Variants of a nanobody designed against an ABM domain-containing protein

The target is an ABM domain-containing protein from Actinomycetes: MITEHALLTVLPGREAEFETAFGQARAIIAAMPGFRELTLSRSIEAPGTYLLLVGWDRLEDHTVGFRQSPEYQRWKALLHHFYDPFPDVTHFRRVY

The starting nanobody, numbered sequentially along its chain, is: EVQLVESGGGLVQAGGSLRLSCVASGIGASTDLMAWYRQPPGNERDWVATIGIGWTGYADSVKGRFTVSRDNAKNTLYLQMNSLEPEDTATYYCWDILKNIWGQGTLVTVSS

All structures and outcomes described here come from computation rather than measurement.

Binder Asn100, in CDR3, rests against target Arg74 and receives the edit Asn100Gln. The model predicts greatly impaired binding, so the starting design remains the current lead. No reliable complex emerges, leaving no contacts to explain why a slightly longer amide costs so much.

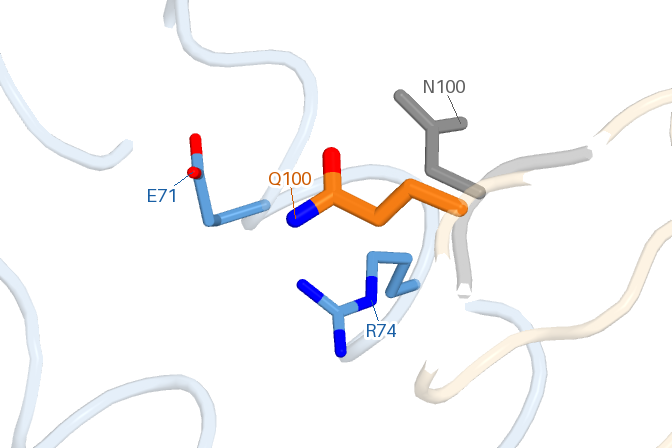
Asn100Gln is shown with the old side chain in gray, the new one in orange, and target Glu71 and Arg74 in blue. Each close-up shows one of several predicted models, with close polar atoms joined by dashes; some don't hold up in repeat predictions, and the text doesn't count them.

Gly57His adds a ring in CDR2, where glycine only grazes target His81. Predicted binding is far weaker than in the current lead. The variant cannot be placed with confidence, perhaps because this position lacks room or needs the backbone freedom of glycine.

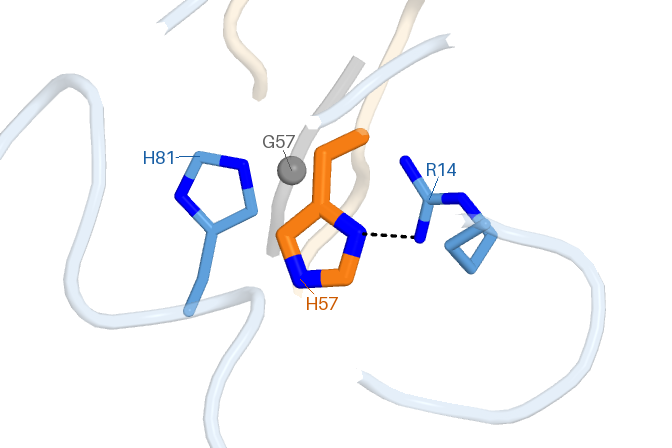
Gly57His is shown with target Arg14 and His81.

Trp95Gln replaces a CDR3 indole that lies against target Arg74. The variant wins on predicted affinity and becomes the current lead. Gln95 still meets that arginine, and binder framework residue Trp47 gains contact with target Ala77. A smaller side chain may let the neighbouring surfaces settle closer together.

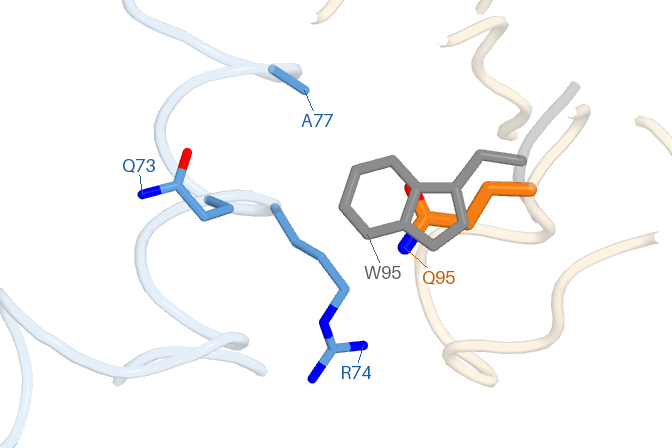
Trp95Gln is shown with target Gln73, Arg74 and Ala77.

Ile53Thr/Gly57Arg/Lys99Gln alters lightly engaged binder residues: Ile53 brushes target Thr20 and Gln24, Gly57 brushes target His81, and Lys99 has no lasting partner. The variant is expected to bind much less tightly than the current lead. It yields no dependable structure. Losing Gly57 is a plausible cause, given the histidine result, but is not isolated here.

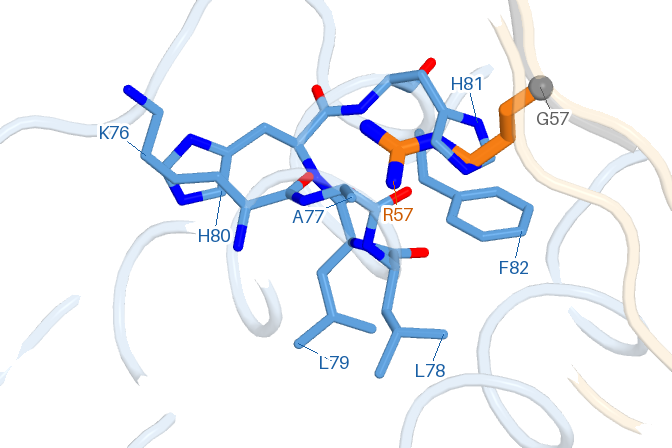
Gly57Arg is overlaid on the earlier design's pose, beside target Lys76 through Phe82.

Leu98Tyr changes a CDR3 leucine that contacts target Ile28 and hydrogen-bonds through its backbone to target Arg74. The computed outcome for binding is an improvement, and the edit is carried forward. Tyr98 keeps that bond, lies against target Gln24 and hydrogen-bonds to its backbone. Binder Ile53 also gains packing and a backbone hydrogen bond with Gln24, while binder Trp55 reaches target Thr20. The tyrosine hydroxyl probably anchors CDR3 to this target helix.

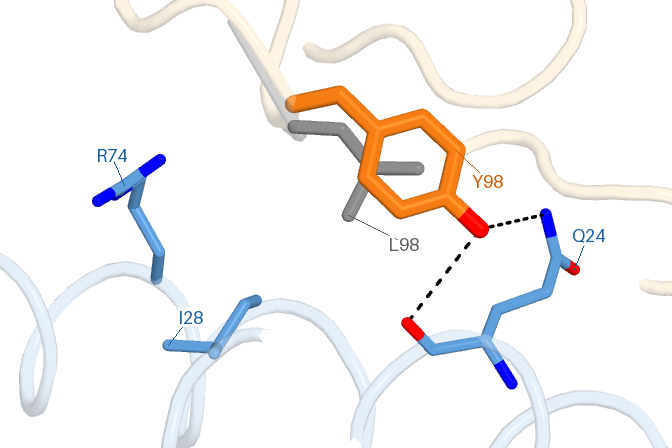
Leu98Tyr is shown with target Gln24, Ile28 and Arg74.

Tyr98Trp enlarges the ring that engages target Gln24. The model indicates impaired binding relative to the current lead. Trp98 keeps the backbone bond to target Arg74 but shifts onto target Ala27 and Ile28, and both it and binder Ile53 lose their hold on Gln24. Added hydrophobic surface apparently does not replace those interactions.

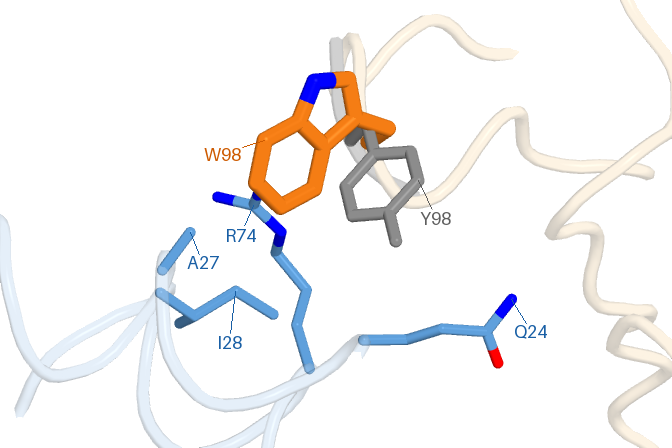
Tyr98Trp is shown with target Gln24, Ala27, Ile28 and Arg74.

Gly54Met/Ile97Leu/Tyr98Phe edits the same tyrosine, a glycine that skims target Glu17, and an isoleucine that contacts target Arg74 and Leu78. Modelled binding is much weaker than in the current lead. Met54 and Leu97 preserve the earlier contacts, but Phe98 only grazes target Ala27 and Arg74, and binder Ile53 releases target Gln24. The missing hydroxyl is a likely contributor, although the other edits may matter.

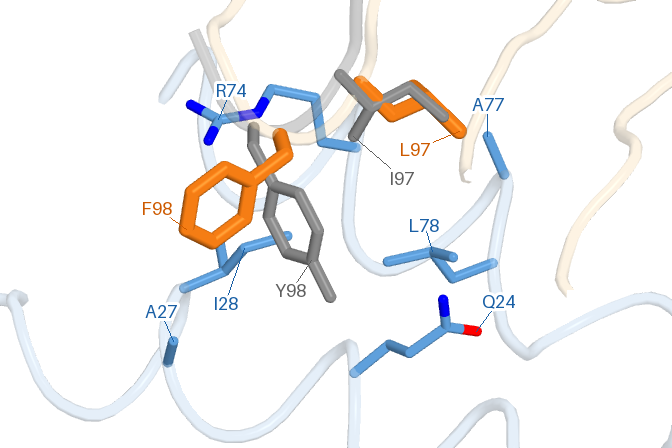
Ile97Leu/Tyr98Phe is shown with target Gln24, Ala27, Arg74 and Leu78.

Thr50Asn/Gly52Ala/Tyr98Leu restores the original leucine in place of the tyrosine bonded to target Gln24. It also alters CDR2, where Thr50 hydrogen-bonds to the backbone of target Ala77 and Gly52 lightly touches Gln24. Against the current lead, the variant loses heavily on predicted affinity. No trustworthy pose results, so crowding in CDR2 and loss of the tyrosine both remain possible causes.

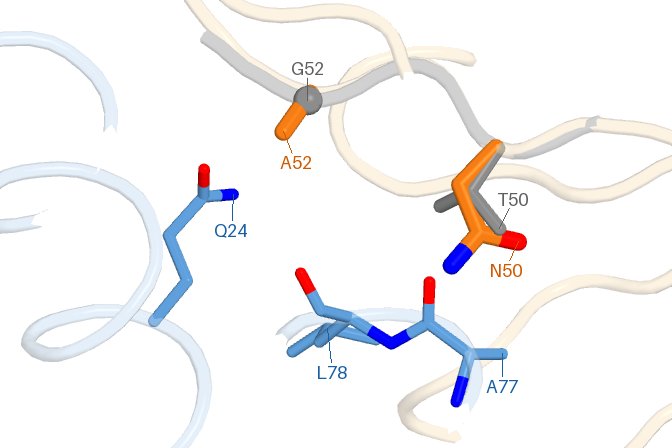
Thr50Asn/Gly52Ala is overlaid on the earlier design's pose, beside target Gln24, Ala77 and Leu78.

Thr50Met/Gln95Val replaces the threonine bonded to target Ala77 and a glutamine now only marginally touching target Arg74. The variant is predicted to bind far less tightly than the current lead. Met50 lies against target Ala77 and Leu78 without the hydrogen bond, and Val95 has no steady partner. Binder Ile97 loses Leu78, and binder Tyr98 loses its bond to target Gln24, suggesting that the longer methionine may displace its neighbours.

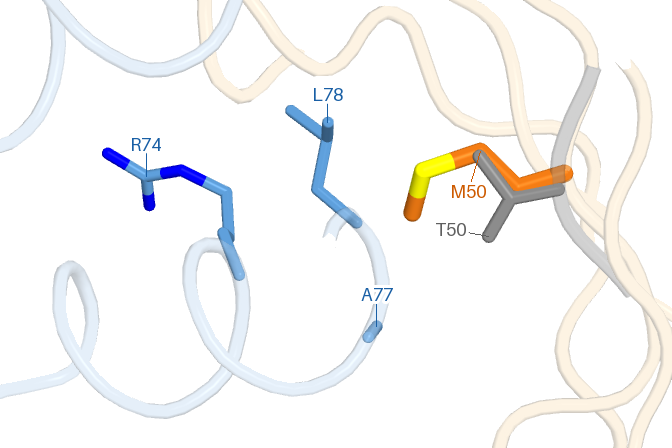
Thr50Met is shown with target Arg74, Ala77 and Leu78.

Tyr98Phe/Asn100Glu removes the hydroxyl facing target Gln24 and puts an acid where asparagine contacts target Arg74. The computed outcome is a decline in binding from the current lead. Phe98 merely brushes target Ala27, and binder Ile53 again loses Gln24. Glu100 forms a salt bridge with Arg74 but sits near target Glu71, whose like charge may offset the benefit.

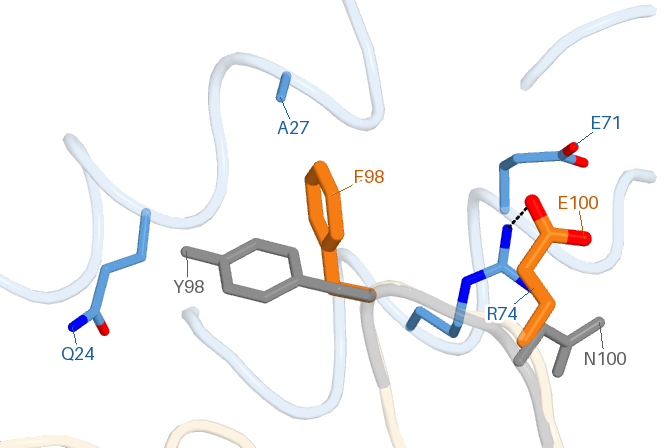
Tyr98Phe/Asn100Glu is shown with target Gln24, Ala27, Glu71 and Arg74.

Leu33Ile/Thr50Ser/Tyr58Leu changes a CDR1 leucine contacting target Gln24 and Leu78, the threonine bonded to target Ala77, and a tyrosine skimming target His81. The model predicts improved binding, making this variant the current lead. Ser50 keeps the hydrogen bond, Ile33 retains only Gln24, and Leu58 stays peripheral. Packing is lost between binder Ile53 and target Gln24 and between binder Trp55 and target Thr20, so the contacts do not explain the gain.

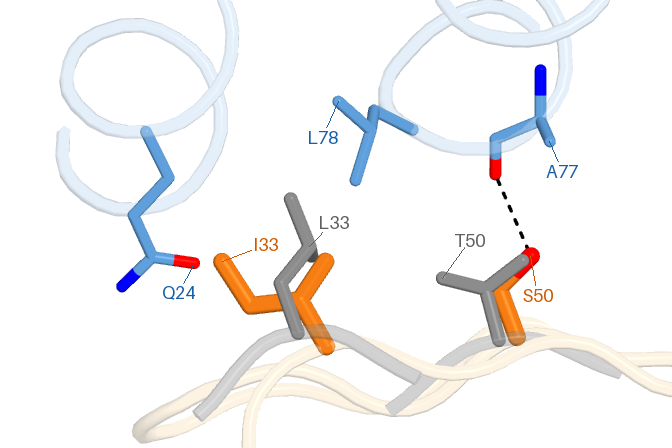
Leu33Ile/Thr50Ser is shown with target Gln24, Ala77 and Leu78.

Gly52Arg introduces a long, charged side chain where glycine just reaches target Gln24. Expected binding is far weaker than in the current lead. The model finds no convincing arrangement, possibly because CDR2 runs too close to the target helix to accommodate arginine.

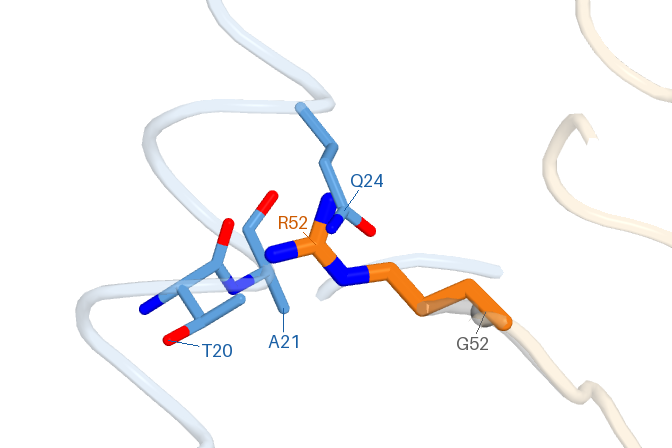
Gly52Arg is overlaid on the earlier design's pose, beside target Thr20, Ala21 and Gln24.

Ser50Asp/Ile53Thr/Gly57Arg replaces the serine bonded to target Ala77, the isoleucine whose backbone bonds to target Gln24, and the glycine near target His81. The variant loses to the current lead by a wide margin in predicted affinity. Its placement is uncertain. Charged aspartate cannot donate a hydrogen bond as serine can, which may compound the loss of Gly57.

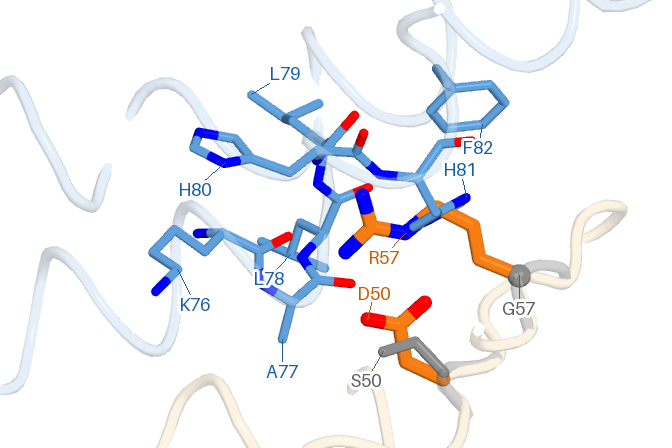
Ser50Asp/Gly57Arg is overlaid on the earlier design's pose, beside target Lys76 through Phe82.

Gln95Trp/Ile97Leu/Tyr98Leu reworks the CDR3 residues around target Arg74, of which Ile97 also contacts target Leu78 and Tyr98 bonds to target Gln24. The variant is computed to bind much less tightly than the current lead. Trp95 lies against target Gln73 and Arg74, Leu97 adds target Ala77, and binder Ile33 reaches Leu78, but Leu98 keeps only its backbone bond to Arg74. The extra packing seemingly fails to offset reversing two favorable edits.

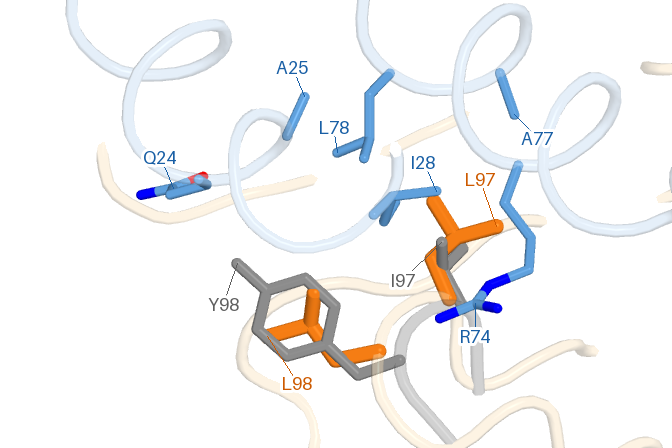
Ile97Leu/Tyr98Leu is shown with target Gln24, Arg74, Ala77 and Leu78.

Tyr98Arg exchanges the ring on target Gln24 for a flexible cation. The predicted outcome is a steep decline in binding from the current lead. No reliable pose is available. Arginine can donate hydrogen bonds, but may fail to reproduce the ring's fit or be repelled by target Arg74.

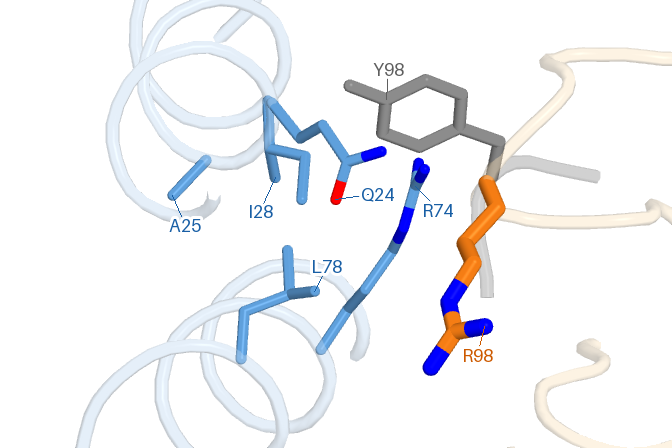
Tyr98Arg is shown with target Gln24, Ile28 and Arg74.

Ser50Tyr/Ile97Val/Tyr98Ile alters residues that hydrogen-bond to target Ala77, Arg74 and Gln24, respectively. The model gives severely impaired binding relative to the current lead. Without a credible complex the cause is unresolved, although bulk at binder position 50 and loss of Tyr98 both fit earlier results.

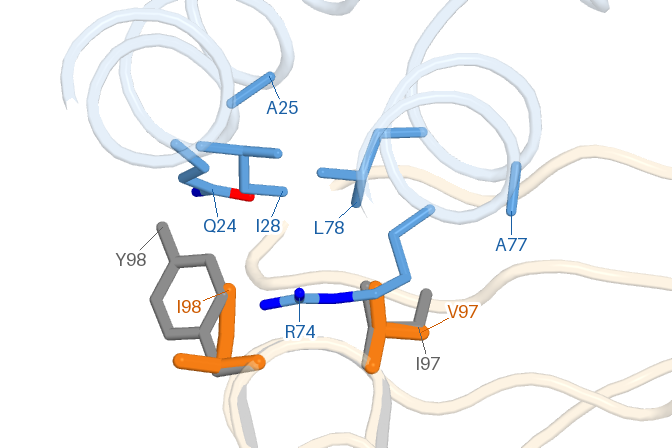
Ile97Val/Tyr98Ile is overlaid on the earlier design's pose, beside target Gln24, Ile28, Arg74 and Leu78.

Ile97Leu/Asn100Gly changes the branching of the side chain on target Arg74 and Leu78 and removes the amide resting on Arg74. Predicted binding is stronger than in the current lead, and both edits are carried forward. Leu97 keeps its contacts and adds target Ala77, while Gly100 scarcely reaches Arg74. Binder Ile33 gains Leu78 and binder Gln95 settles against Arg74, although binder Tyr98 loses its backbone bond to that arginine. Closer packing along this helix may explain the gain, which cannot be assigned to either edit alone.

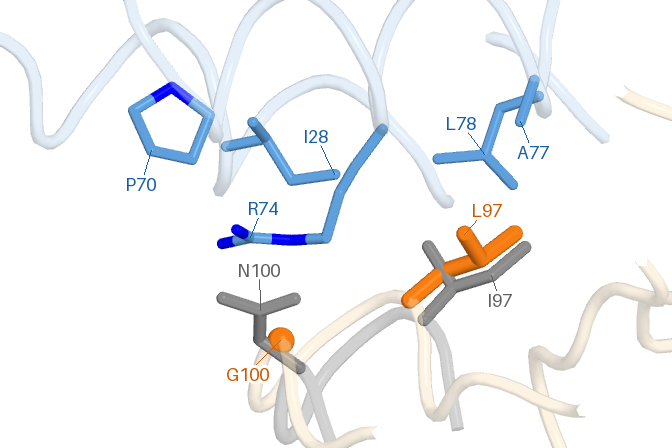
Ile97Leu/Asn100Gly is shown with target Pro70, Arg74, Ala77 and Leu78.

Ser50Lys/Leu97Ala/Tyr98Lys replaces the serine bonded to target Ala77, the leucine spanning target Arg74, Ala77 and Leu78, and the tyrosine now contacting target Gln24 and Ile28. Against the current lead, the variant loses heavily on modelled affinity. No dependable pose emerges. Stripping away nonpolar packing while introducing positive charges is a plausible reason.

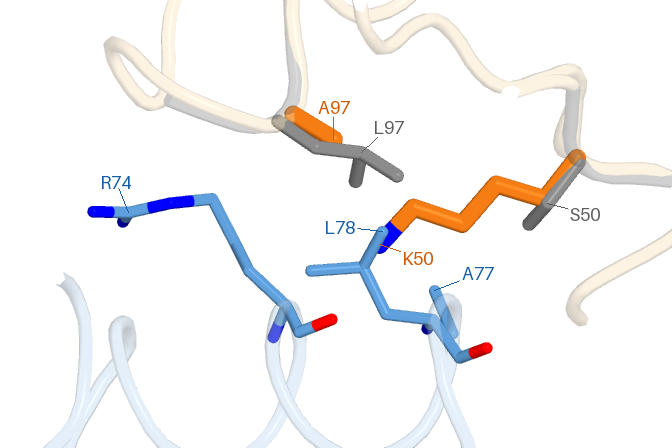
Ser50Lys/Leu97Ala is overlaid on the earlier design's pose, beside target Arg74, Ala77 and Leu78.

Gly57Ser/Gly100Asp adds side chains where glycines graze target His81 and Arg74. The variant is expected to bind far less tightly than the current lead. Ser57 hydrogen-bonds to target Arg14 and His81, and Asp100 forms a salt bridge with Arg74, while binder Gln95 loses its packing there. These mostly favorable-looking contacts do not explain the drop, which may reflect a need for glycine's flexibility.

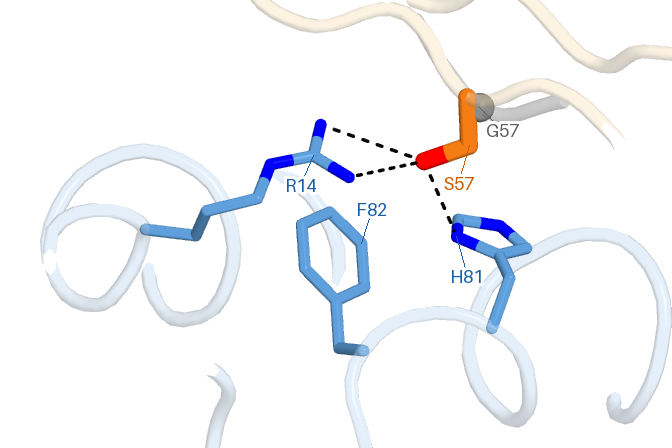
Gly57Ser is shown with target Arg14, His81 and Phe82.

The best design overall carries Leu33Ile/Thr50Ser/Tyr58Leu/Trp95Gln/Ile97Leu/Leu98Tyr/Asn100Gly. It has a confidently modelled interface and is predicted to bind far better than the starting nanobody. Its sequence is: EVQLVESGGGLVQAGGSLRLSCVASGIGASTDIMAWYRQPPGNERDWVASIGIGWTGLADSVKGRFTVSRDNAKNTLYLQMNSLEPEDTATYYCQDLYKGIWGQGTLVTVSS

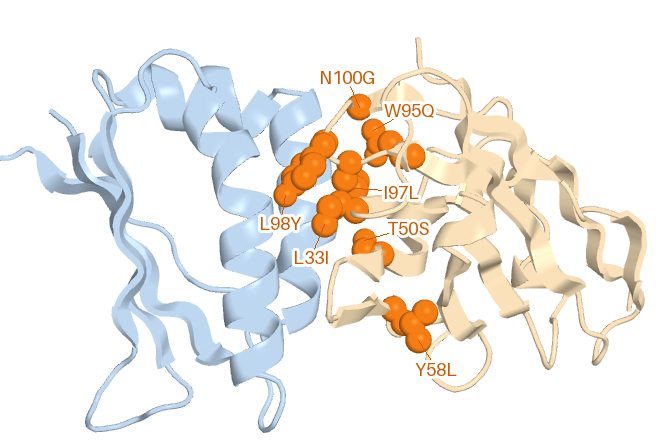
The whole final complex shows the target in pale blue, the binder in pale orange, and side chains that differ from the start as orange spheres.

The predictions favor a binder that bridges the target's helical surfaces around Gln24 and from Arg74 to Phe82. Binder Trp55 spans both, contacting target Glu17, Ala21, Leu78, His81 and Phe82 and hydrogen-bonding to Gln24. Binder Trp47 covers target Ala77 and His81, while the backbones of binder Ile53 and Thr56 bond to target Gln24 and Arg14, respectively. The two tryptophans and Thr56 are never edited, so their importance is inferred from contacts alone.

The clearest predicted preferences in the binder are tyrosine at 98, whose ring and hydroxyl engage target Gln24, and glutamine over tryptophan at 95. Combined edits also support a small hydroxyl side chain at 50 for the backbone of target Ala77, branched hydrophobic residues at 33 and 97 against target Leu78, and glycine at 100. The predictions disfavor replacing binder Gly52, Gly57 or Tyr98, placing bulk or charge at 50, and glutamine at 100. Neither variant with a salt bridge to target Arg74 improves predicted binding, so an added contact is not sufficient grounds for keeping an edit.